Mutating a minibinder against a Thermus DUF2750 domain-containing protein

Target sequence: MEEGDEVLAVLEGLVARYPRERGGLLVWAFLDEEGRWTLALFRGEDLLELDWGYDLEAVEEALWRRYSSSR

Starting binder sequence: MKSLKDLSLKYQKLIIKLMVRGLKYFKKKTEEARLIVDAYKKKGKLYANILIKVGDKYYVYDANTDELIKAENKEEAEEARRKIREEVEQ

Every structure and every change in binding described here is predicted by a computational model, not measured.

Step 1 mutates the binder from K to A at position 2, K to R at 13 and Y to F at 40. K13, in the first helix, rests against target L47, while K2 and Y40 only graze the target. From what the model says, the mutations likely have no effect on binding. R13 adds a hydrogen bond to the target L47 backbone, without evident benefit. The starting design remains the parent sequence.

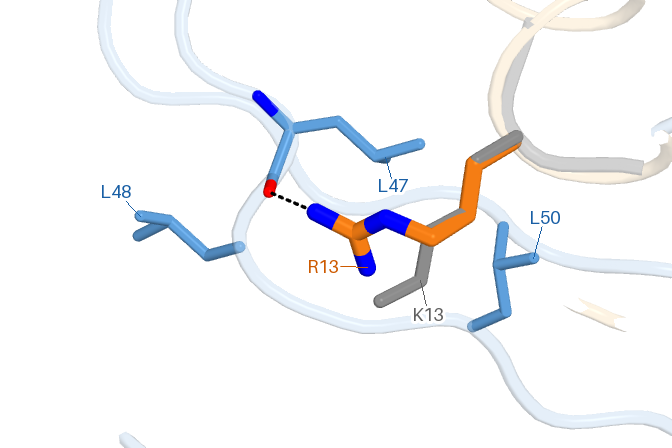
K to R at position 13 beside target L47, L48 and L50, with the old side chain gray, the new one orange and target residues blue. These views use one predicted model apiece and draw its polar contacts as dashes; the text goes by what most predictions agree on, which may be fewer bonds.

Step 2 tries S to H at position 3, A to V at 39 and Y to W at 40. S3 and Y40 make only glancing contacts, and A39 pairs its backbone with target L8 and A9. The predicted interaction is undisturbed. H3 reaches target D32 and E34, and V39 leans on target L8 while keeping the pairing, which needs no particular side chain. The parent stays.

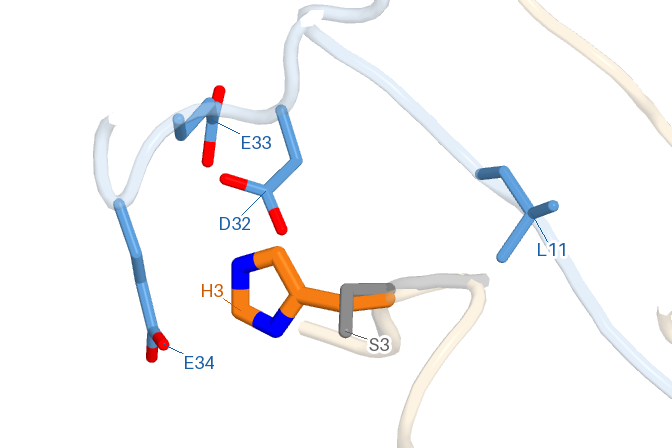
S to H at position 3, with target L11, D32, E33 and E34.

Step 3 is K to T at position 41, a strand residue that bonds through its backbone to target E6 and lies against target L8. In the model, the variant performs on par with the parent sequence. T41 gives up the L8 contact but keeps the backbone bond, which may matter more. The mutation is not kept.

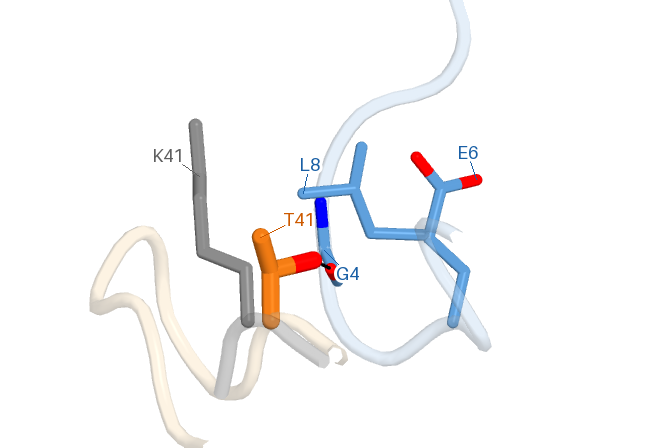
K to T at position 41, with target G4, E6 and L8.

Step 4 is G to M at position 44, a loop residue with no steady target contact. From what the model says, this likely diminishes binding severely. The binder can no longer be placed reliably, and the mutation is dropped. Contacts do not explain this, but glycine allows backbone angles that other residues resist, and the loop may need them.

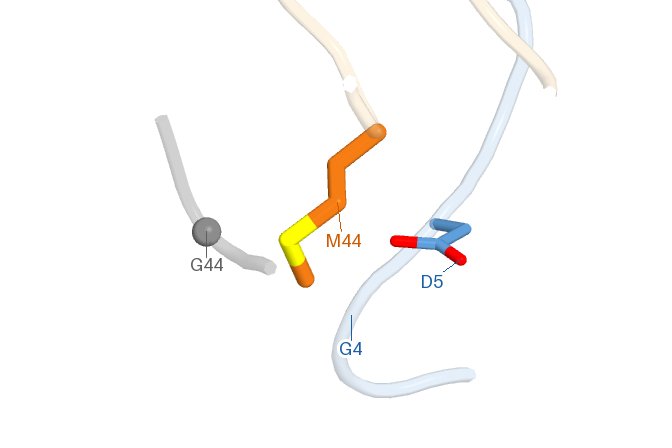
G to M at position 44, overlaid on the parent's pose near target G4 and D5.

Step 5 combines K to D at position 29, V to Q at 37 and G to L at 44. Only V37 holds the target, through a backbone bond and side-chain contact with its L11. Due to these mutations, the predicted interaction is badly undermined. No dependable pose emerges, and the parent stays. Losing G44 could be enough, given step 4, so the other mutations cannot be judged.

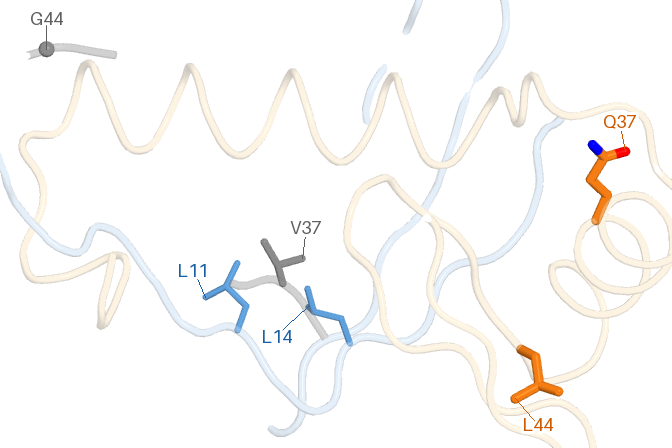
V to Q at position 37 and G to L at 44, overlaid on the parent's pose with target L11 and L14.

Step 6 tries Y to M at position 11, I to D at 16 and E to M at 32. Y11 touches target L8, I16 sits on target F42 and L50, and E32 meets target V15. The variant is predicted to perform far worse than the parent sequence and is discarded. M11 and M32 hold their contacts, but D16 only skims the hydrophobic patch. Putting a charge there is the likeliest cost, though it is not tested alone.

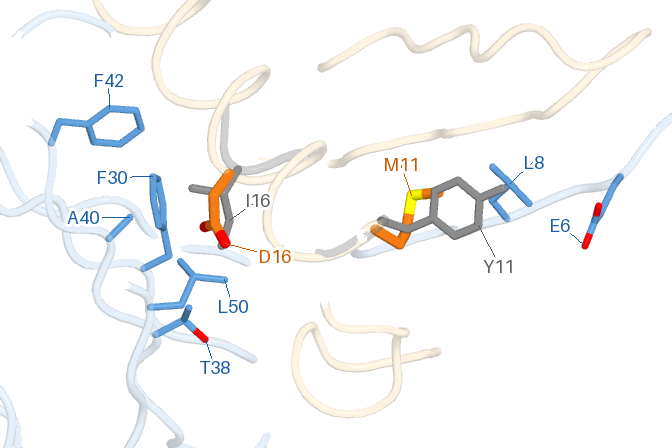
I to D at position 16 and Y to M at 11, with target residues including L8, F30, F42 and L50.

Step 7 makes K to H at position 5, Q to R at 12 and K to T at 41. K5 lies against target R36, Q12 brushes target L50, and K41 contacts target E6 and L8. From what the model says, the set likely enhances binding. H5 keeps R36, reaches target W52 and hydrogen bonds to target T38, while R12 settles onto L50. T41 alone was neutral, so these new contacts probably help, although their shares cannot be separated. This variant becomes the parent sequence.

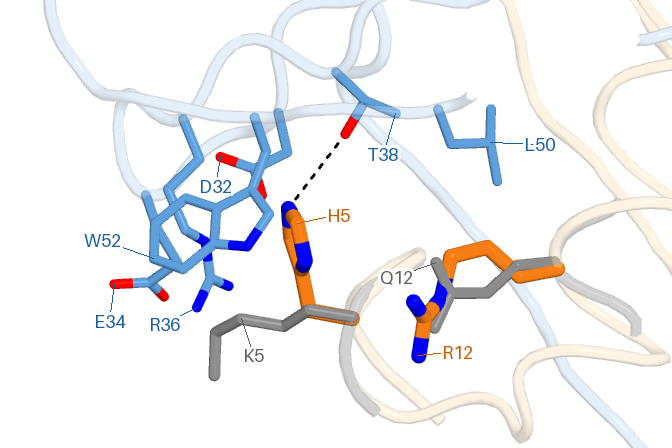
K to H at position 5 and Q to R at 12, with target residues including R36, T38, L50 and W52.

Step 8 is M to S at position 1, where the binder's N-terminus rests on target A9. Due to this mutation, the predicted interaction is reinforced. S1 keeps that contact, hydrogen bonds to the target L8 backbone and pairs its own backbone with target V10. A small polar residue seems to let the terminus fasten along the target strand. Farther away, binder T41, K42 and K43 gain bonds to target G4 and D5. S1 is carried forward into the new parent.

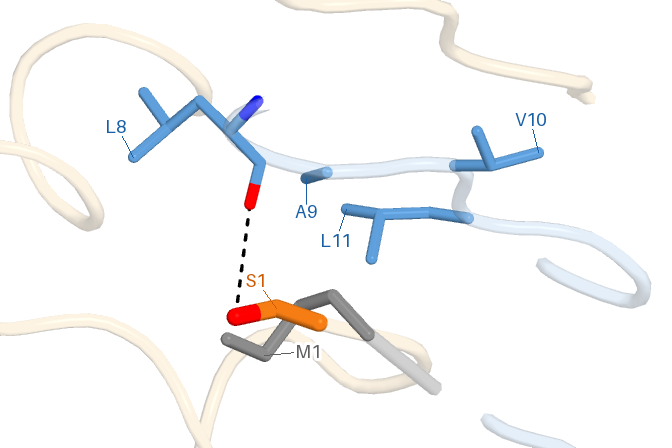
M to S at position 1, with target L8, A9, V10 and L11.

Step 9 tries L to Y at position 4, I to L at 16 and A to V at 33. L4 touches target L11 and T38, I16 covers target F42 and L50, and A33 pairs with the target A16 backbone. In the model, the variant performs worse than the parent sequence, which stays. L16 reaches more of the hydrophobic patch, but Y4 loses T38, V33 loses its pairing, and binder E32 loses a salt bridge to target R17. These losses may outweigh the wider contact.

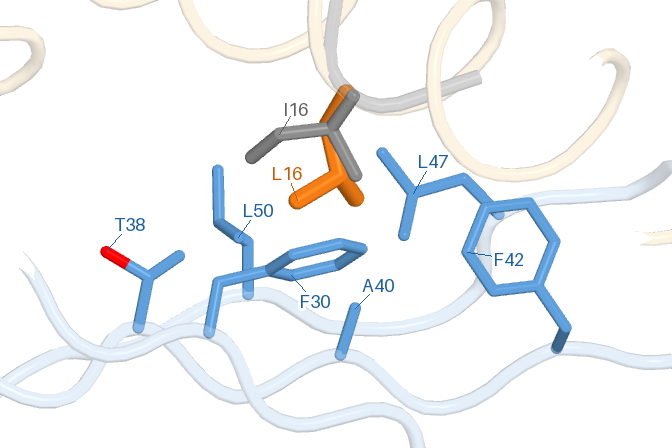
I to L at position 16, with target F30, T38, A40, F42, L47 and L50.

Step 10 combines R to E at position 12, T to R at 41 and K to R at 42. R12 lies on target L50, and T41 and K42 hold the target stretch from G4 to E6. From what the model says, this likely diminishes binding. The arginines form salt bridges with target E6 and D5, but the bonds to target G4 disappear and binder E89 comes near the like-charged D5. Exposed salt bridges may be poor compensation, and E12 may also contribute. The parent stays.

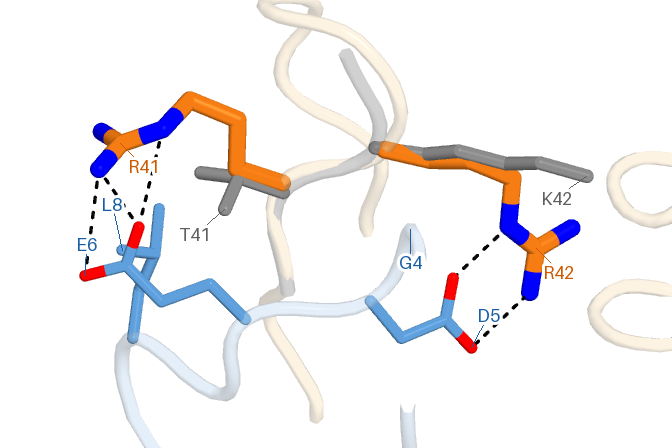
T to R at position 41 and K to R at 42, with target G4, D5, E6 and L8.

Step 11 is Y to F at position 40, which lightly touches target E6, V7 and L8. The modelled interaction is undisturbed. F40 is just as peripheral, so the hydroxyl appears dispensable. Backbone bonds from binder K42 and K43 lapse without clear cost. The mutation is not kept.

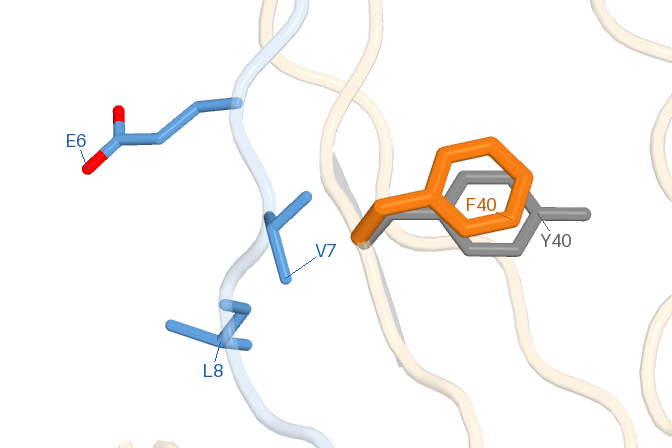
Y to F at position 40, with target E6, V7 and L8.

Step 12 is K to V at position 24, a helix residue that skims target W28, G44 and E45. The variant is predicted to perform far worse than the parent sequence and is rejected. The model finds no trustworthy placement for it. Such light contacts do not explain the drop, but valine branches close to the backbone and may unsettle the helix.

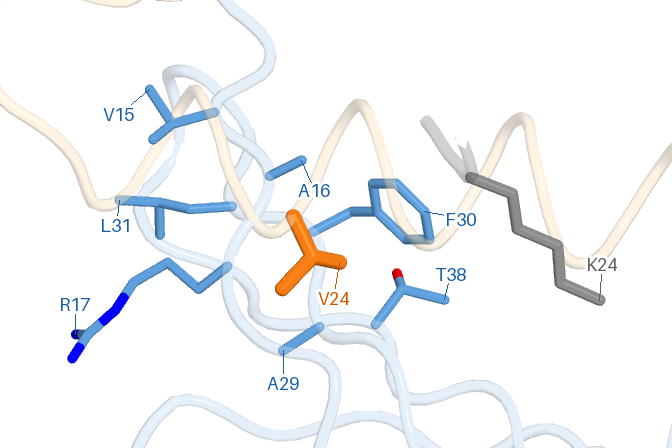
K to V at position 24, overlaid on the parent's pose with target residues including V15, A16, R17 and F30.

Step 13 tries I to T at position 16, K to F at 17 and A to G at 33. I16 and K17 together cover target F42, L47 and L50, and A33 pairs with target A16. From what the model says, the set likely diminishes binding sharply. The pose becomes uncertain, and the parent stays. A more polar residue at 16 recalls step 6, but a bulky F17 or a flexible G33 could also be responsible.

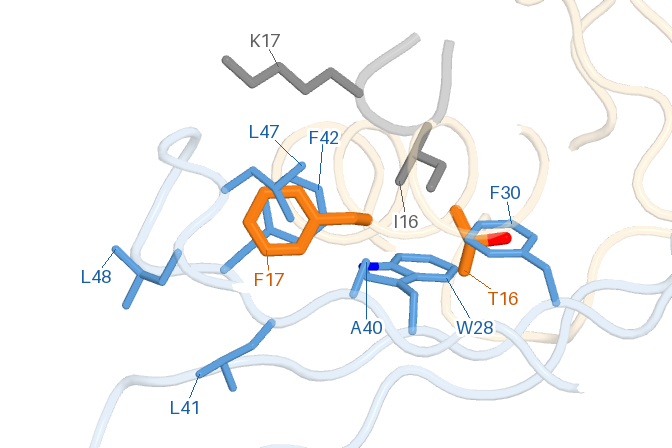
K to F at position 17 and I to T at 16, overlaid on the parent's pose with target residues including W28, F30, F42 and L47.

Step 14 makes L to V at position 7, E to R at 32 and R to Q at 34. L7 touches target L8, E32 and R34 touch target V15, and E32 forms a salt bridge with target R17. The predicted interaction is essentially undisturbed. V7 and Q34 draw back and the salt bridge is gone, suggesting that these contacts are secondary. The parent is retained.

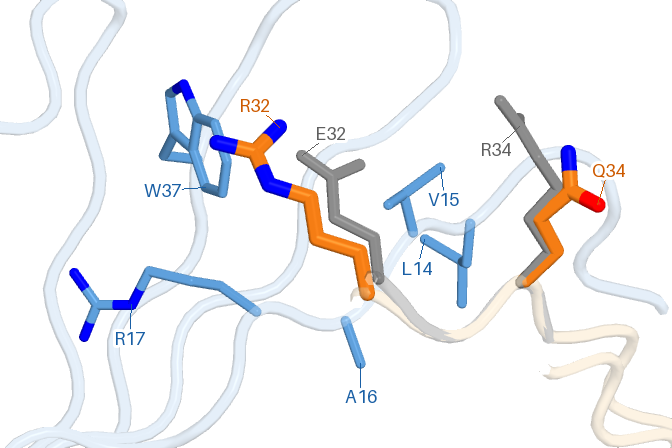
E to R at position 32 and R to Q at 34, with target L14, V15, A16, R17 and W37.

Step 15 combines V to N at position 37, T to A at 41 and K to Y at 42. V37 holds target L11, while T41 and K42 bond to target G4, and T41 also to target E6. In the model, the variant performs worse than the parent sequence and is dropped. N37 keeps its contacts, but A41 and Y42 lose their hydrogen bonds, so this end of the strand probably frays.

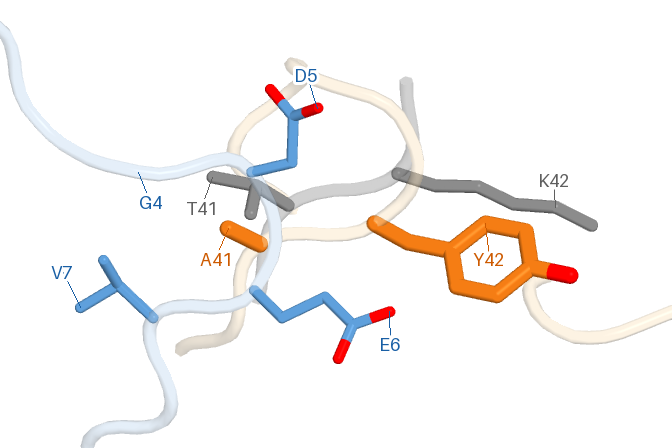
T to A at position 41 and K to Y at 42, with target G4, D5, E6 and V7.

Step 16 is K to M at position 24, where the lysine grazes target W28, G44 and E45. From what the model says, this likely has no effect on binding. M24 rests on W28, while the bonds to target G4 lapse. Together with step 12, this suggests that the position needs a long, helix-friendly side chain more than a charge. K24 stays.

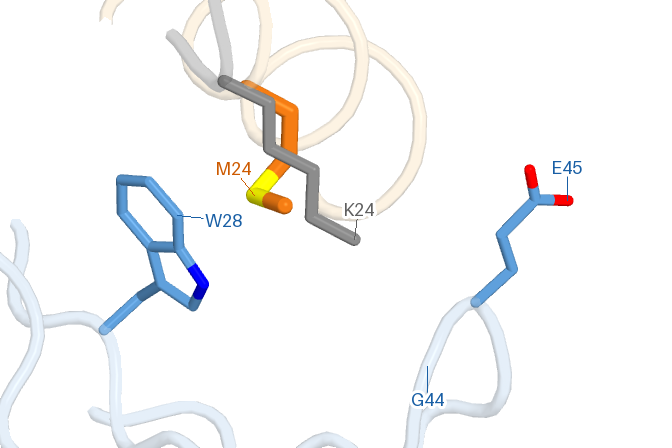
K to M at position 24, with target W28, G44 and E45.

Step 17 is K to A at position 2, in loose contact with target V10 and L11. The computed interaction is undisturbed. A2 is similarly marginal, so the lysine seems to contribute little, and the bonds to target G4 again vanish without clear penalty. The parent is unchanged.

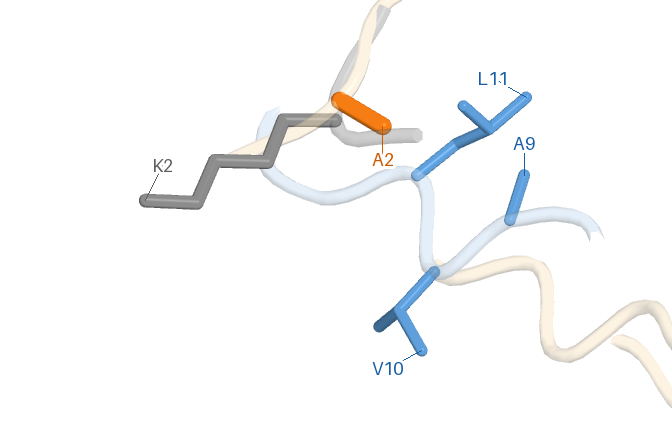
K to A at position 2, with target A9, V10 and L11.

Step 18 tries S to L at position 1, Y to F at 11 and V to A at 37. S1 bonds to target L8 and V10, Y11 touches target L8, and V37 holds target L11. The variant is predicted to perform far worse than the parent sequence, which stays. L1 loses the terminal hydrogen bonds, and A37 keeps only its backbone link to L11. Both losses plausibly count, and an effect of F11 cannot be excluded.

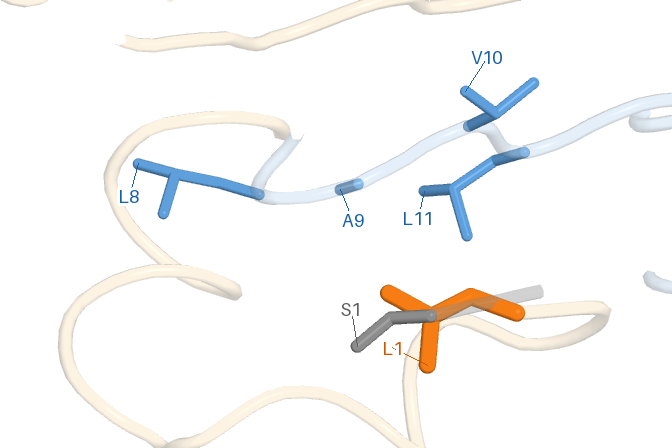
S to L at position 1, with target L8, A9, V10 and L11.

Step 19 makes S to I at position 1, A to I at 33 and T to R at 41. S1 bonds to target L8 and V10, A33 to target A16, and T41 to target G4 and E6. From what the model says, the set likely diminishes binding greatly, and it is not kept. The bonds to L8 and G4 go, while R41 forms a salt bridge with E6 and binder E89 again nears target D5. The result fits a preference for serine at position 1, though no mutation is isolated.

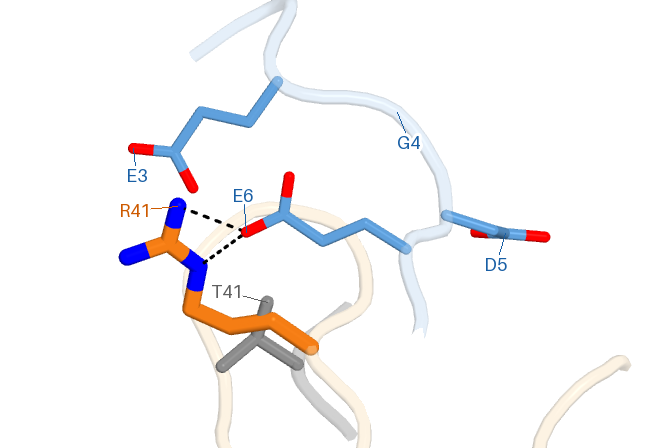
T to R at position 41, with target E3, G4, D5 and E6.

The best design comes from step 8. It carries S1, H5, R12 and T41, has a confidently modelled interface and is predicted to bind better than the start.

Final binder sequence: SKSLHDLSLKYRKLIIKLMVRGLKYFKKKTEEARLIVDAYTKKGKLYANILIKVGDKYYVYDANTDELIKAENKEEAEEARRKIREEVEQ

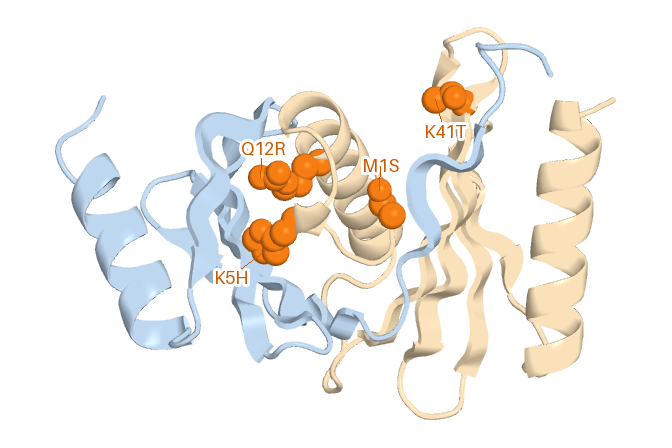
The final complex, with the target pale blue, the binder pale orange and side chains that differ from the start as orange spheres.

For this target, the predictions favor a binder strand that pairs through its backbone at positions 33, 35, 37, 39 and 41 with the target from A16 back to E6. Variants that lose the pairing at 33 or 41 fare worse, whereas the bonds to target G4 can lapse at little cost. Beside the strand, they favor a helix with hydrophobic I16, M19, V20 and L23 covering target W28, F30, F42 and L50, flanked by the long side chains of R12, K13 and K17.

At the N-terminus, the clearest preference is for a small hydrogen-bonding serine at position 1. H5, which reaches target R36, T38 and W52, is favored together with R12. Binder positions 2 and 40 appear tolerant of the replacements tried.

The predictions argue against replacing G44 or placing valine at 24, even though neither position makes firm contact. With less certainty, because the mutations come in groups, they also disfavor polar or charged residues at 16, large hydrophobic residues at 1, replacing A33, and arginine at 41 despite its salt bridge.